The target was a peptidase M20 dimerisation domain-containing protein from Protostomia.

Target sequence: MTEHPSVAVLKEYLRIPSMHPDIDYDPCVAFIKRQASILDLPVDIYGLPKKPVVIVTWKGKNPSLPAILLNSHMDVVPVVMEKWNTHPFEAVTVDGKIYARGAQDMKSIGIQYLEAVKRLRKQGFQPTRTVMLSFLPGK

Starting minibinder: QRIYGADDGNDIAFIELDGEEYFLIAVFSDDDDSVEVYLFNKYGKLVKEAELTDKEDIKNIRNILKFVQ

Backbone model:
């Protein structure tokens, strides 16, 4: 399968250092803001200076309906292999495919949500409900 | 087996108060002596923001977060 531009975006995000302890989230936040800017979507940032909460909002056609929240986090912790299974590396290491289990999956899912939004917007789709994408810090 | 840090980390809860649904986001300080809470209504608008430093309040937030699994 040919590598999609979305894979390049995901790789760029995953390469930003965010492994515990003492994570500097500023580069991840800046990256998310750039991606949201490409999509012309507003970004709101809350939380403590060293523990930002980033919310990207895609307003729906009917904002009086309840919103949908798609959650993710920016940090990565080491995966304990015994907990993840019989074939963790055989399934993810073939031909450079990017499938991470555990904490890296939680980081990757946020950009996957953004890339899905990008794809849907290119197709002319606008959701009926507002969609919130959250990117949380770890502890 | 826990993919999300729901037992000791920053996280999200979906809560219902008086028949209305909210998103709760909680961010704990590194020393666990405080928690910043953000309450969004079901339409995605921030309706309350607070820093909680009382030990019982922090414990209550942790209990709420444990039920989102």
């Amino acid at each position: 399968m040919t590598e999609h531009p979305s894979v390049a975006v995901l790789k760029e995000y995953l390469r930003i250092p965010s492994m515990h302890p003492d994570i500097d989230y500023d580069p991840c936040v800046a990256f998310i803001k750039r991606q949201a800017s490409i999509l012309d979507l507003p970004v709101d940032i809350y939380g403590l200076p060293k523990k930002p909460v980033v919310i990207v909002t895609w307003k729906g056609k009917n904002p009086s309906l309840p919103a949908i929240l798609l959650n993710s986090h920016m940090d990565v912790v080491p995966v304990v292999m015994e907990k993840w299974n019989t074939h963790p590396f055989e399934a993810v290491t073939v031909d450079g495919k990017i499938y991470a289990r555990g904490a890296q999956d939680m980081k990757s899912i946020g950009i996957q949500y953004l890339e899905a939004v990008k794809r849907l917007r290119k197709q002319g789709f606008q959701p009926t409900r507002t969609v919130m994408l959250s990117f949380l810090p770890g502890k | 087996q826990r993919i999300y840090g729901a037992d000791d980390g920053n996280d999200i809860a979906f809560i219902e108060l008086d028949g209305e649904e909210y998103f709760l986001i909680a961010v704990f300080s590194d020393d666990d002596d405080s928690v910043e809470v953000y309450l969004f209504n079901k339409y995605g608008k921030l309706v309350k923001e607070a820093e909680l430093t009382d030990k019982e309040d922090i414990k209550n937030i942790r209990n709420i977060l444990k039920f989102v699994q």

Every structure and binding outcome here was computed, and none was measured.

## Step 1: Y4F, F14L, F23Y

We introduced Y4F, F14L and F23Y, and what we got was no real shift in predicted binding. The binder's Phe14 and Phe23 had both rested on the target's Leu69, with Phe23 also reaching Ala67 and Met132, while Tyr4 had no steady partner. The variant could not be placed reliably, so its contacts were unknown. We kept the starting design as our baseline, the best so far.

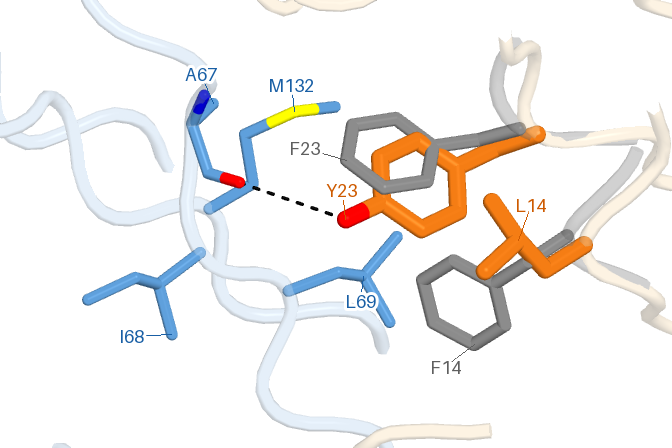
F23Y and F14L near the target's Ala67, Ile68, Leu69 and Met132, with old side chains gray, new ones orange and target residues blue. Only one of the repeated predictions is pictured each time, with dashes for its possible hydrogen bonds; only those that persist from model to model count as bonds in the text.

## Step 2: N10L, Y43D

On a quick pass, N10L with Y43D seemed to hurt predicted binding. The binder's Asn10 had made no lasting contact, but Tyr43 had lain against the target's Ser64 and Leu65. A small, charged aspartate might have covered that surface poorly, though we had no trustworthy pose and could not separate the mutations.

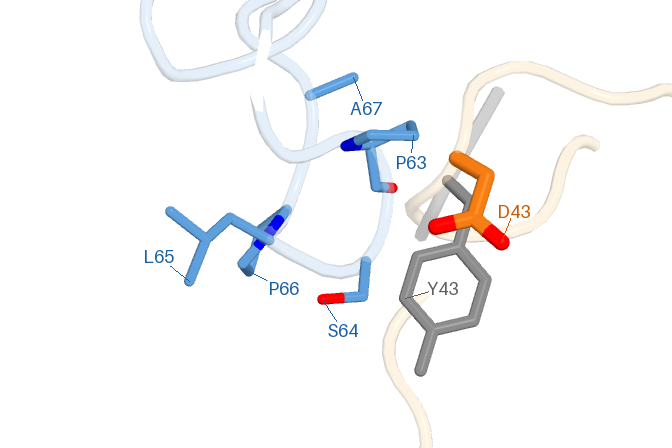
Y43D beside the target's Pro63 through Ala67.

## Step 3: D32L

Against the baseline, D32L came out about equivalent in the model. The binder's Asp32, in a loop, had formed a salt bridge with the target's Lys139. Leucine cannot do that, so although its placement was uncertain, the bridge looked dispensable. We kept aspartate.

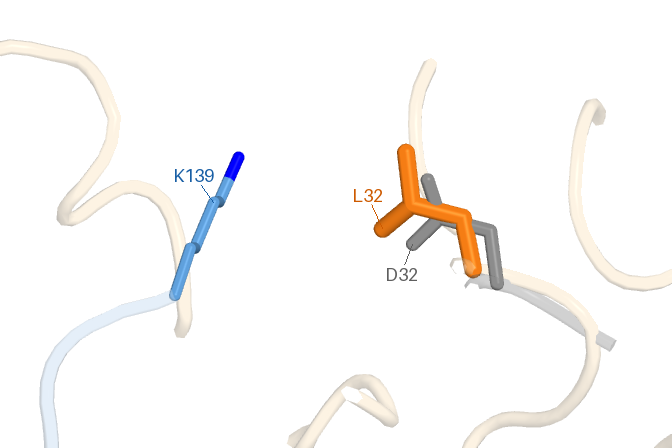
D32L with the target's Lys139.

## Step 4: F40Q, G44A

The variant with F40Q and G44A might well have bound less tightly than the baseline, the prediction said. Phe40, on the binder's third strand, had packed against the target's Tyr46 and Met132, and Gly44 had just grazed Ala67 and Met132. No clear pose emerged. Polar glutamine might have suited that greasy patch badly, or alanine might have crowded the loop.

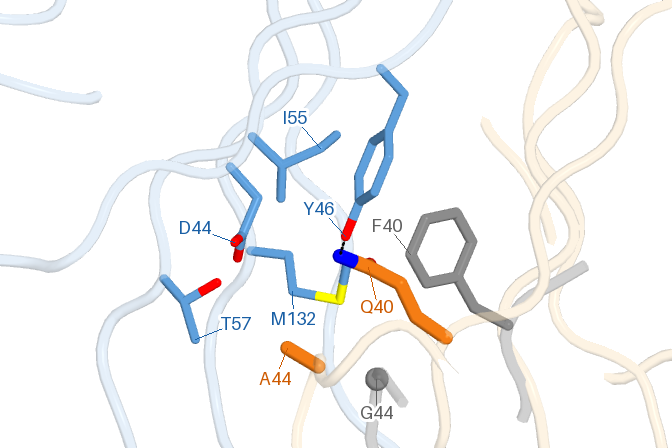
F40Q and G44A among target residues including Tyr46, Ile55 and Met132.

## Step 5: I12V

With I12V, what we got was an improvement in predicted binding. On the binder's first strand, Ile12 had touched the target's Leu69, Asn71 and Leu136. Valine, one carbon smaller, let go of Leu136, and the binder shifted.

Its Ile25 moved from the target's Val53 to Leu136, its Tyr38 picked up Val53, and its Val27 reached Pro137. Meanwhile its Phe14 left Leu69 and its Tyr43 left Leu65. Perhaps the shorter side chain let the strands settle better. This became the baseline.

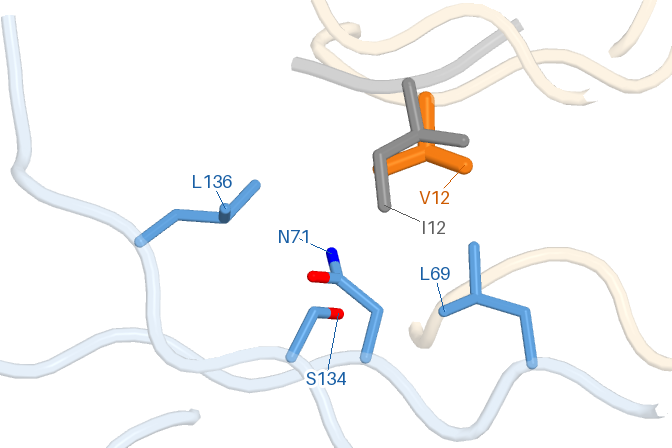
I12V facing the target's Leu69, Asn71, Ser134 and Leu136.

## Step 6: V12Q

At first look, V12Q seemed to hurt modelled binding. The binder's Val12 had sat against the target's Leu69 and Asn71, and the glutamine variant had no dependable pose. A longer, polar side chain probably fitted badly where a compact, nonpolar one had served. Valine stayed.

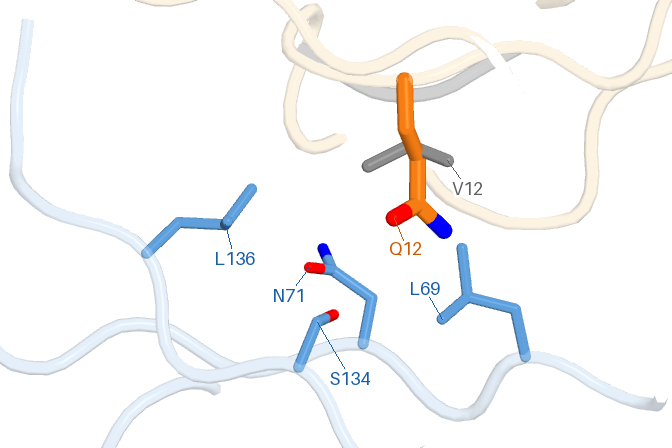
V12Q with the target's Leu69, Asn71, Ser134 and Leu136.

## Step 7: F23A, K42A, Y43W

Set against the baseline, F23A, K42A and Y43W together were predicted to be weaker. The binder's Lys42 had packed on the target's Pro66 and hydrogen-bonded to Ala67, backbone to backbone, while Tyr43 touched Ser64. Alanine could in principle keep that bond, but at position 23 it removed the ring covering the target's Ala67, Leu69 and Met132. That was a plausible cost, though the new arrangement was unresolved.

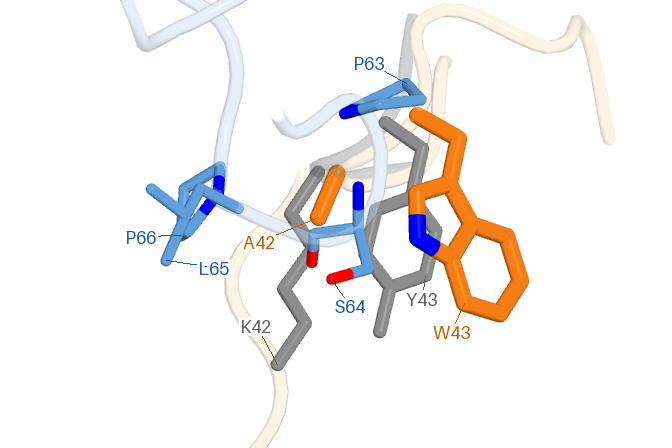
Y43W and K42A along the target's Pro63, Ser64, Leu65 and Pro66.

## Step 8: F23W, D32N, Y43F

The variant carrying F23W, D32N and Y43F might well have bound as tightly as the baseline, by the model's reckoning. The binder's Trp23 kept the target's Leu69 and Met132, added Ile68, and hydrogen-bonded to the Ala67 backbone. Phe43 still touched the target's Ser64 without needing a hydroxyl. However, Asn32 only brushed Lys139, and the binder's Phe40 lost Met132. Gains and losses might have cancelled, and the baseline stood.

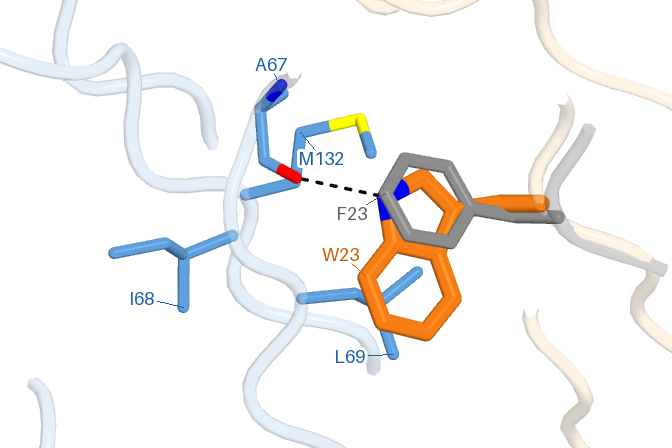
F23W against the target's Ala67, Ile68, Leu69 and Met132.

## Step 9: V27P

We introduced V27P and got a decline in predicted binding. Val27, on the binder's second strand, had packed against the target's Lys51 and Pro137. We had no firm pose to inspect, but proline lacks a backbone NH and tends to disrupt strands. It might also have disturbed neighbouring Phe28, whose backbone had bonded to the target's Lys51 in the starting design.

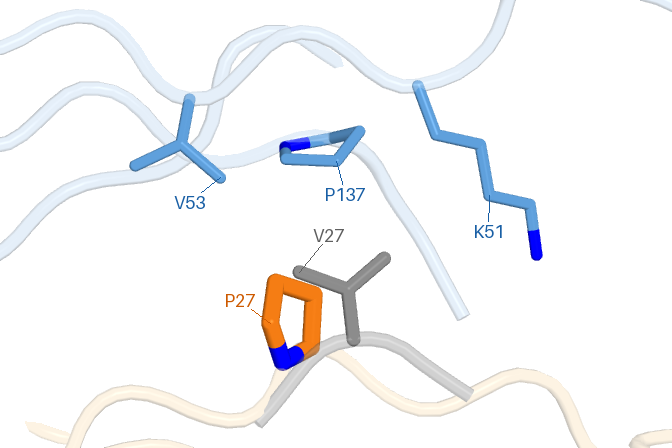
V27P near the target's Lys51, Val53 and Pro137.

## Step 10: D11Y, I25V, K42Y

A quick pass on D11Y, I25V and K42Y suggested they hurt predicted binding badly. The binder's Asp11 had hydrogen-bonded to the target's His73 and, like Ile25, touched Leu136. Lys42 had lain against the target's Pro66 and Ala67. Three contact sites changed at once and the model could not settle on a pose, so no single mutation could be blamed.

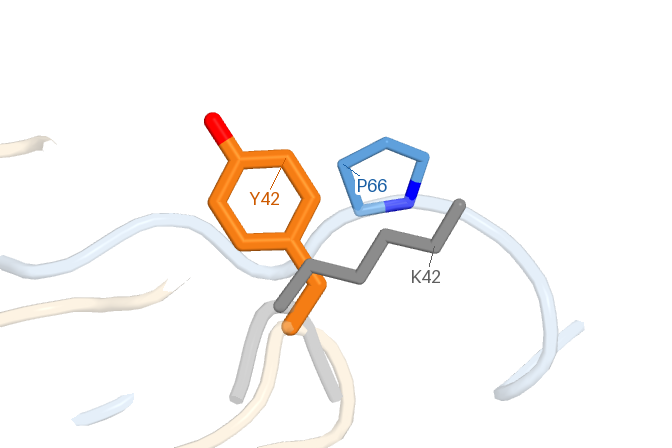
K42Y beside the target's Pro66.

## Step 11: F40I, G44Y

Compared with the baseline, F40I with G44Y was computed to be far weaker. The binder lost the ring that had met the target's Tyr46 and Met132, and gained a bulky one where glycine had skimmed Ala67 and Met132. Lost packing or crowding could have explained it, but the pose was too uncertain to say. As in step 4, these positions changed together.

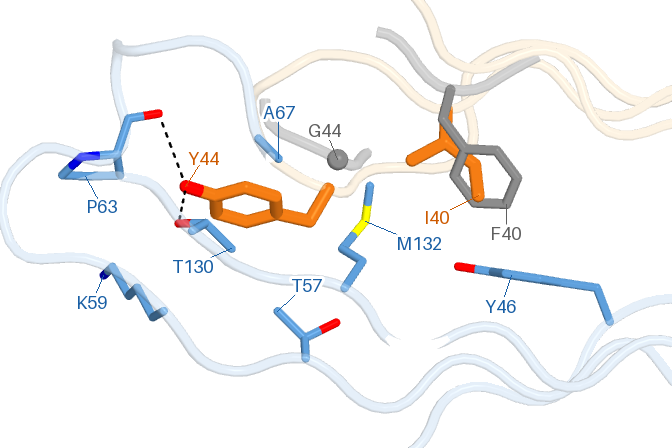
G44Y and F40I among target residues including Tyr46, Ala67, Thr130 and Met132.

## Step 12: D32E

Taken alone, D32E might well have bound as tightly as the baseline, according to the prediction. The binder's longer glutamate preserved the salt bridge to the target's Lys139 and added some packing against it. That bought nothing noticeable, so Asp32 remained.

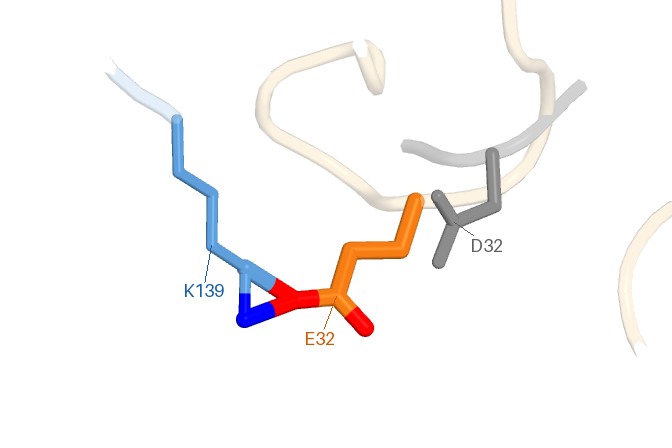
D32E next to the target's Lys139.

## Step 13: R2V, I25Y, D30H

When R2V, I25Y and D30H went in, we got a decline in modelled binding. The binder's Arg2 had no regular partner, Ile25 had packed on the target's Leu136, and Asp30 had paired with Lys51. Tyrosine might have been too large, and histidine gave up the negative charge. Without a credible pose, both remained guesses.

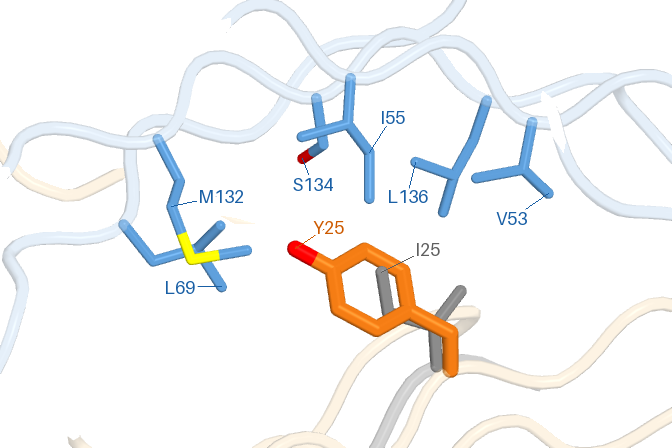
I25Y amid target residues including Val53, Leu69, Met132 and Leu136.

## Step 14: V12F, F23L, Y43S

On a first reading, V12F, F23L and Y43S seemed to hurt predicted binding. The binder gained bulk by the target's Leu69 and Asn71, and lost aromatic rings over Met132 and Ser64. The variant's placement was unclear, but the result fitted a preference for a compact residue at 12 and rings at 23 and 43.

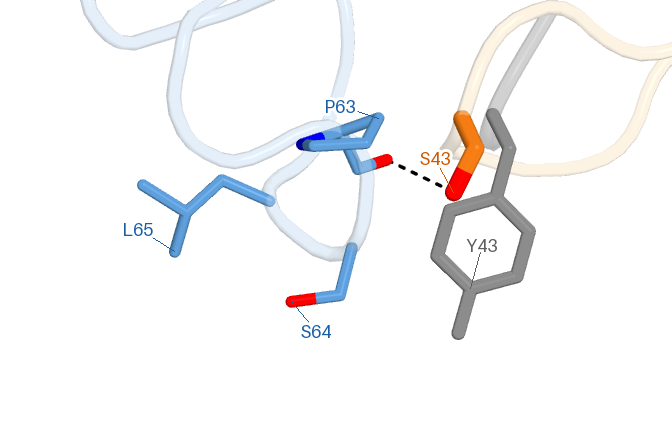
Y43S by the target's Pro63, Ser64 and Leu65.

## Step 15: D7V, G9A, D11L

Next to the baseline, D7V, G9A and D11L were predicted to be weaker. Of these binder loop residues, only Asp11 had held steady contacts, with the target's His73 and Leu136. Leucine could not supply its hydrogen bond, and the other mutations might have reshaped the loop. No reliable structure told us which mattered.

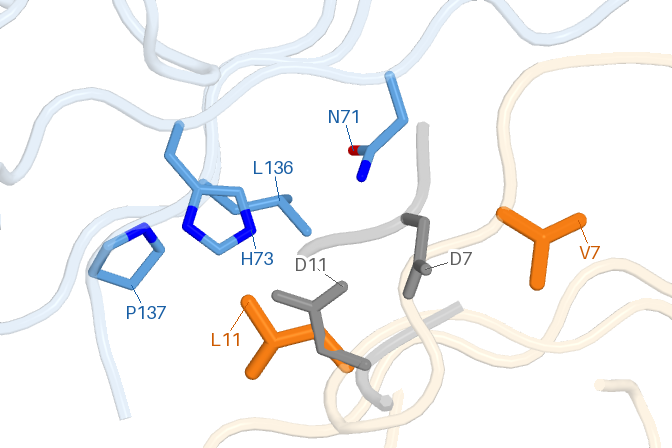
D11L and D7V near the target's Asn71, His73, Leu136 and Pro137.

## Step 16: E36L, N60S, V68S

The variant with E36L, N60S and V68S might well have bound far more tightly than the baseline, the model indicated. On the binder's third strand, Glu36 had hardly reached the target's Leu48, whereas leucine packed on both Gly47 and Leu48, a sensible nonpolar match. Helix positions 60 and 68 had no steady target contact before or after.

The pose also shifted, bringing in the binder's N-terminal segment. Its Arg2 formed a backbone-to-backbone hydrogen bond with the target's Leu69, Ile3 packed on that same leucine, and Tyr4 met Ile68. The binder gave up contacts from Val27 to Pro137, Tyr38 to Val53 and Asp32 to Lys139. Leu36 was the tempting explanation, but it was never tested alone. All three mutations entered the baseline.

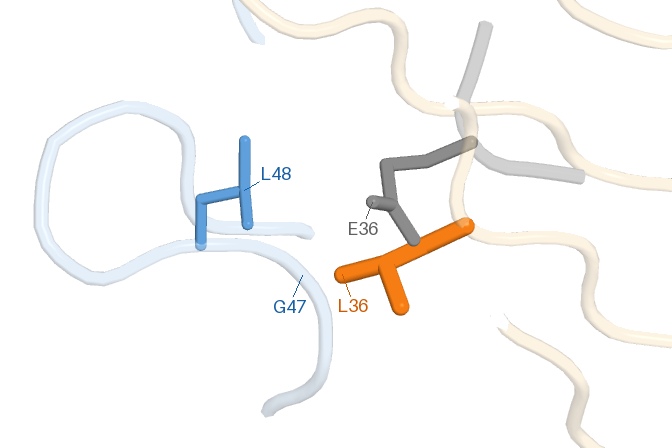
E36L against the target's Gly47 and Leu48.

## Step 17: D11S, F67K

We introduced D11S and F67K, and the result was an improvement in predicted binding. The binder's Ser11 only skimmed the target's His73 and Leu136, giving up aspartate's hydrogen bond, so that bond was apparently not essential. Position 67, in the binder's helix, had no steady contact either way.

Elsewhere, the binder's Asp8 settled on His73 and Asp32 regained its bridge to Lys139, although Arg62 came near that like-charged target lysine. These contacts did not clearly explain the gain. Both mutations were carried forward.

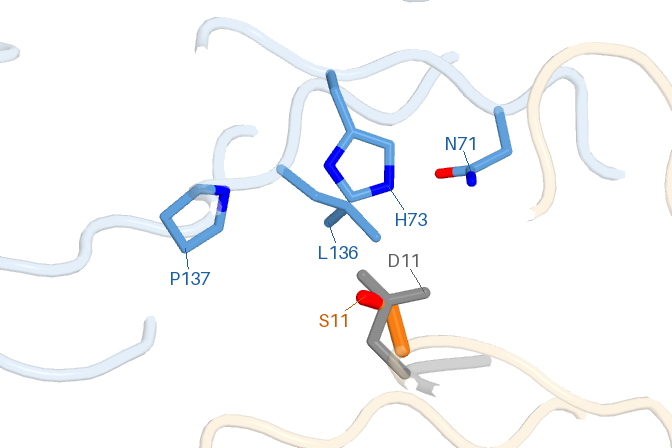
D11S with the target's Asn71, His73, Leu136 and Pro137.

## Step 18: D32N

On a quick pass, D32N seemed neutral for modelled binding. The binder's asparagine replaced the salt bridge to the target's Lys139 with a hydrogen bond. Like leucine and glutamate before it, it made little difference, and we kept aspartate.

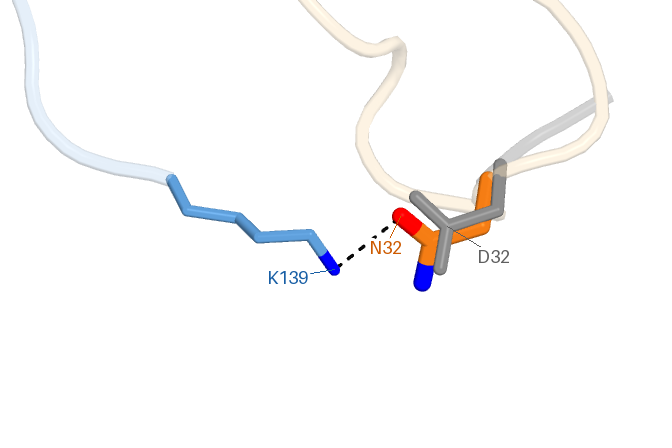
D32N beside the target's Lys139.

## Step 19: G5P

Versus the baseline, G5P was predicted to be weaker. The binder's Gly5 had made a backbone hydrogen bond to the target's Tyr113. Proline instead packed on Met106, Ile109 and Tyr113, but neighbouring Ala6 lost its hydrogen bonds to the target's Asn71 and its contact with Ser72. The rigid ring probably pulled the binder's backbone out of line, costing more than the packing repaid. Glycine stayed.

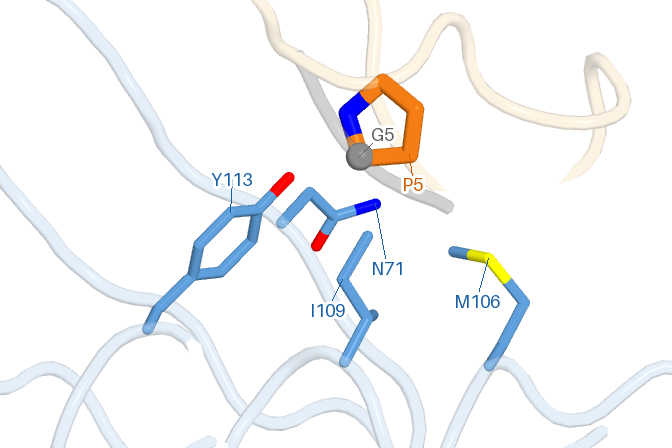
G5P near the target's Asn71, Met106, Ile109 and Tyr113.

## What the predictions favored

The best design came from step 17 and carried D11S, I12V, E36L, N60S, F67K and V68S. It was predicted to bind far better than the start, with a confidently modelled interface.

Its sequence: QRIYGADDGNSVAFIELDGEEYFLIAVFSDDDDSVLVYLFNKYGKLVKEAELTDKEDIKSIRNILKKSQ

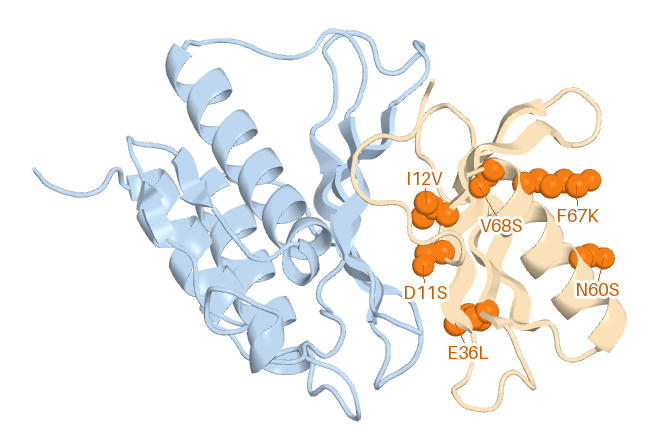
The final complex, with the target pale blue, the binder pale orange and side chains that differ from the start as orange spheres.

The predictions favored a binder whose N-terminal backbone lay along the target's strand, with Arg2, Tyr4 and Ala6 hydrogen-bonding to Leu69 and Asn71, and a flexible glycine at 5. Beside the target's Asn71, they preferred compact valine at binder position 12.

Other preferences came from grouped mutations and were less certain. On the binder, they pointed to a small residue at 11, an aromatic at 23 over the target's Leu69 and Met132, and leucine at 36 against Gly47 and Leu48. They also supported keeping Phe40 on the target's Tyr46, glycine at 44, and tyrosine or phenylalanine at 43 by Ser64. The binder's Ile25 on Val53, Asp30 paired with Lys51, and Tyr38 on Tyr46 and Gly47 lasted into the best design, though none was tested alone.

Binder position 32 tolerated every replacement tried, so its salt bridge seemed optional. What the predictions disfavored was proline at 5 or 27, glutamine at 12, and combinations that put bulk at 11 or 12 or stripped the rings from 23, 40 or 43.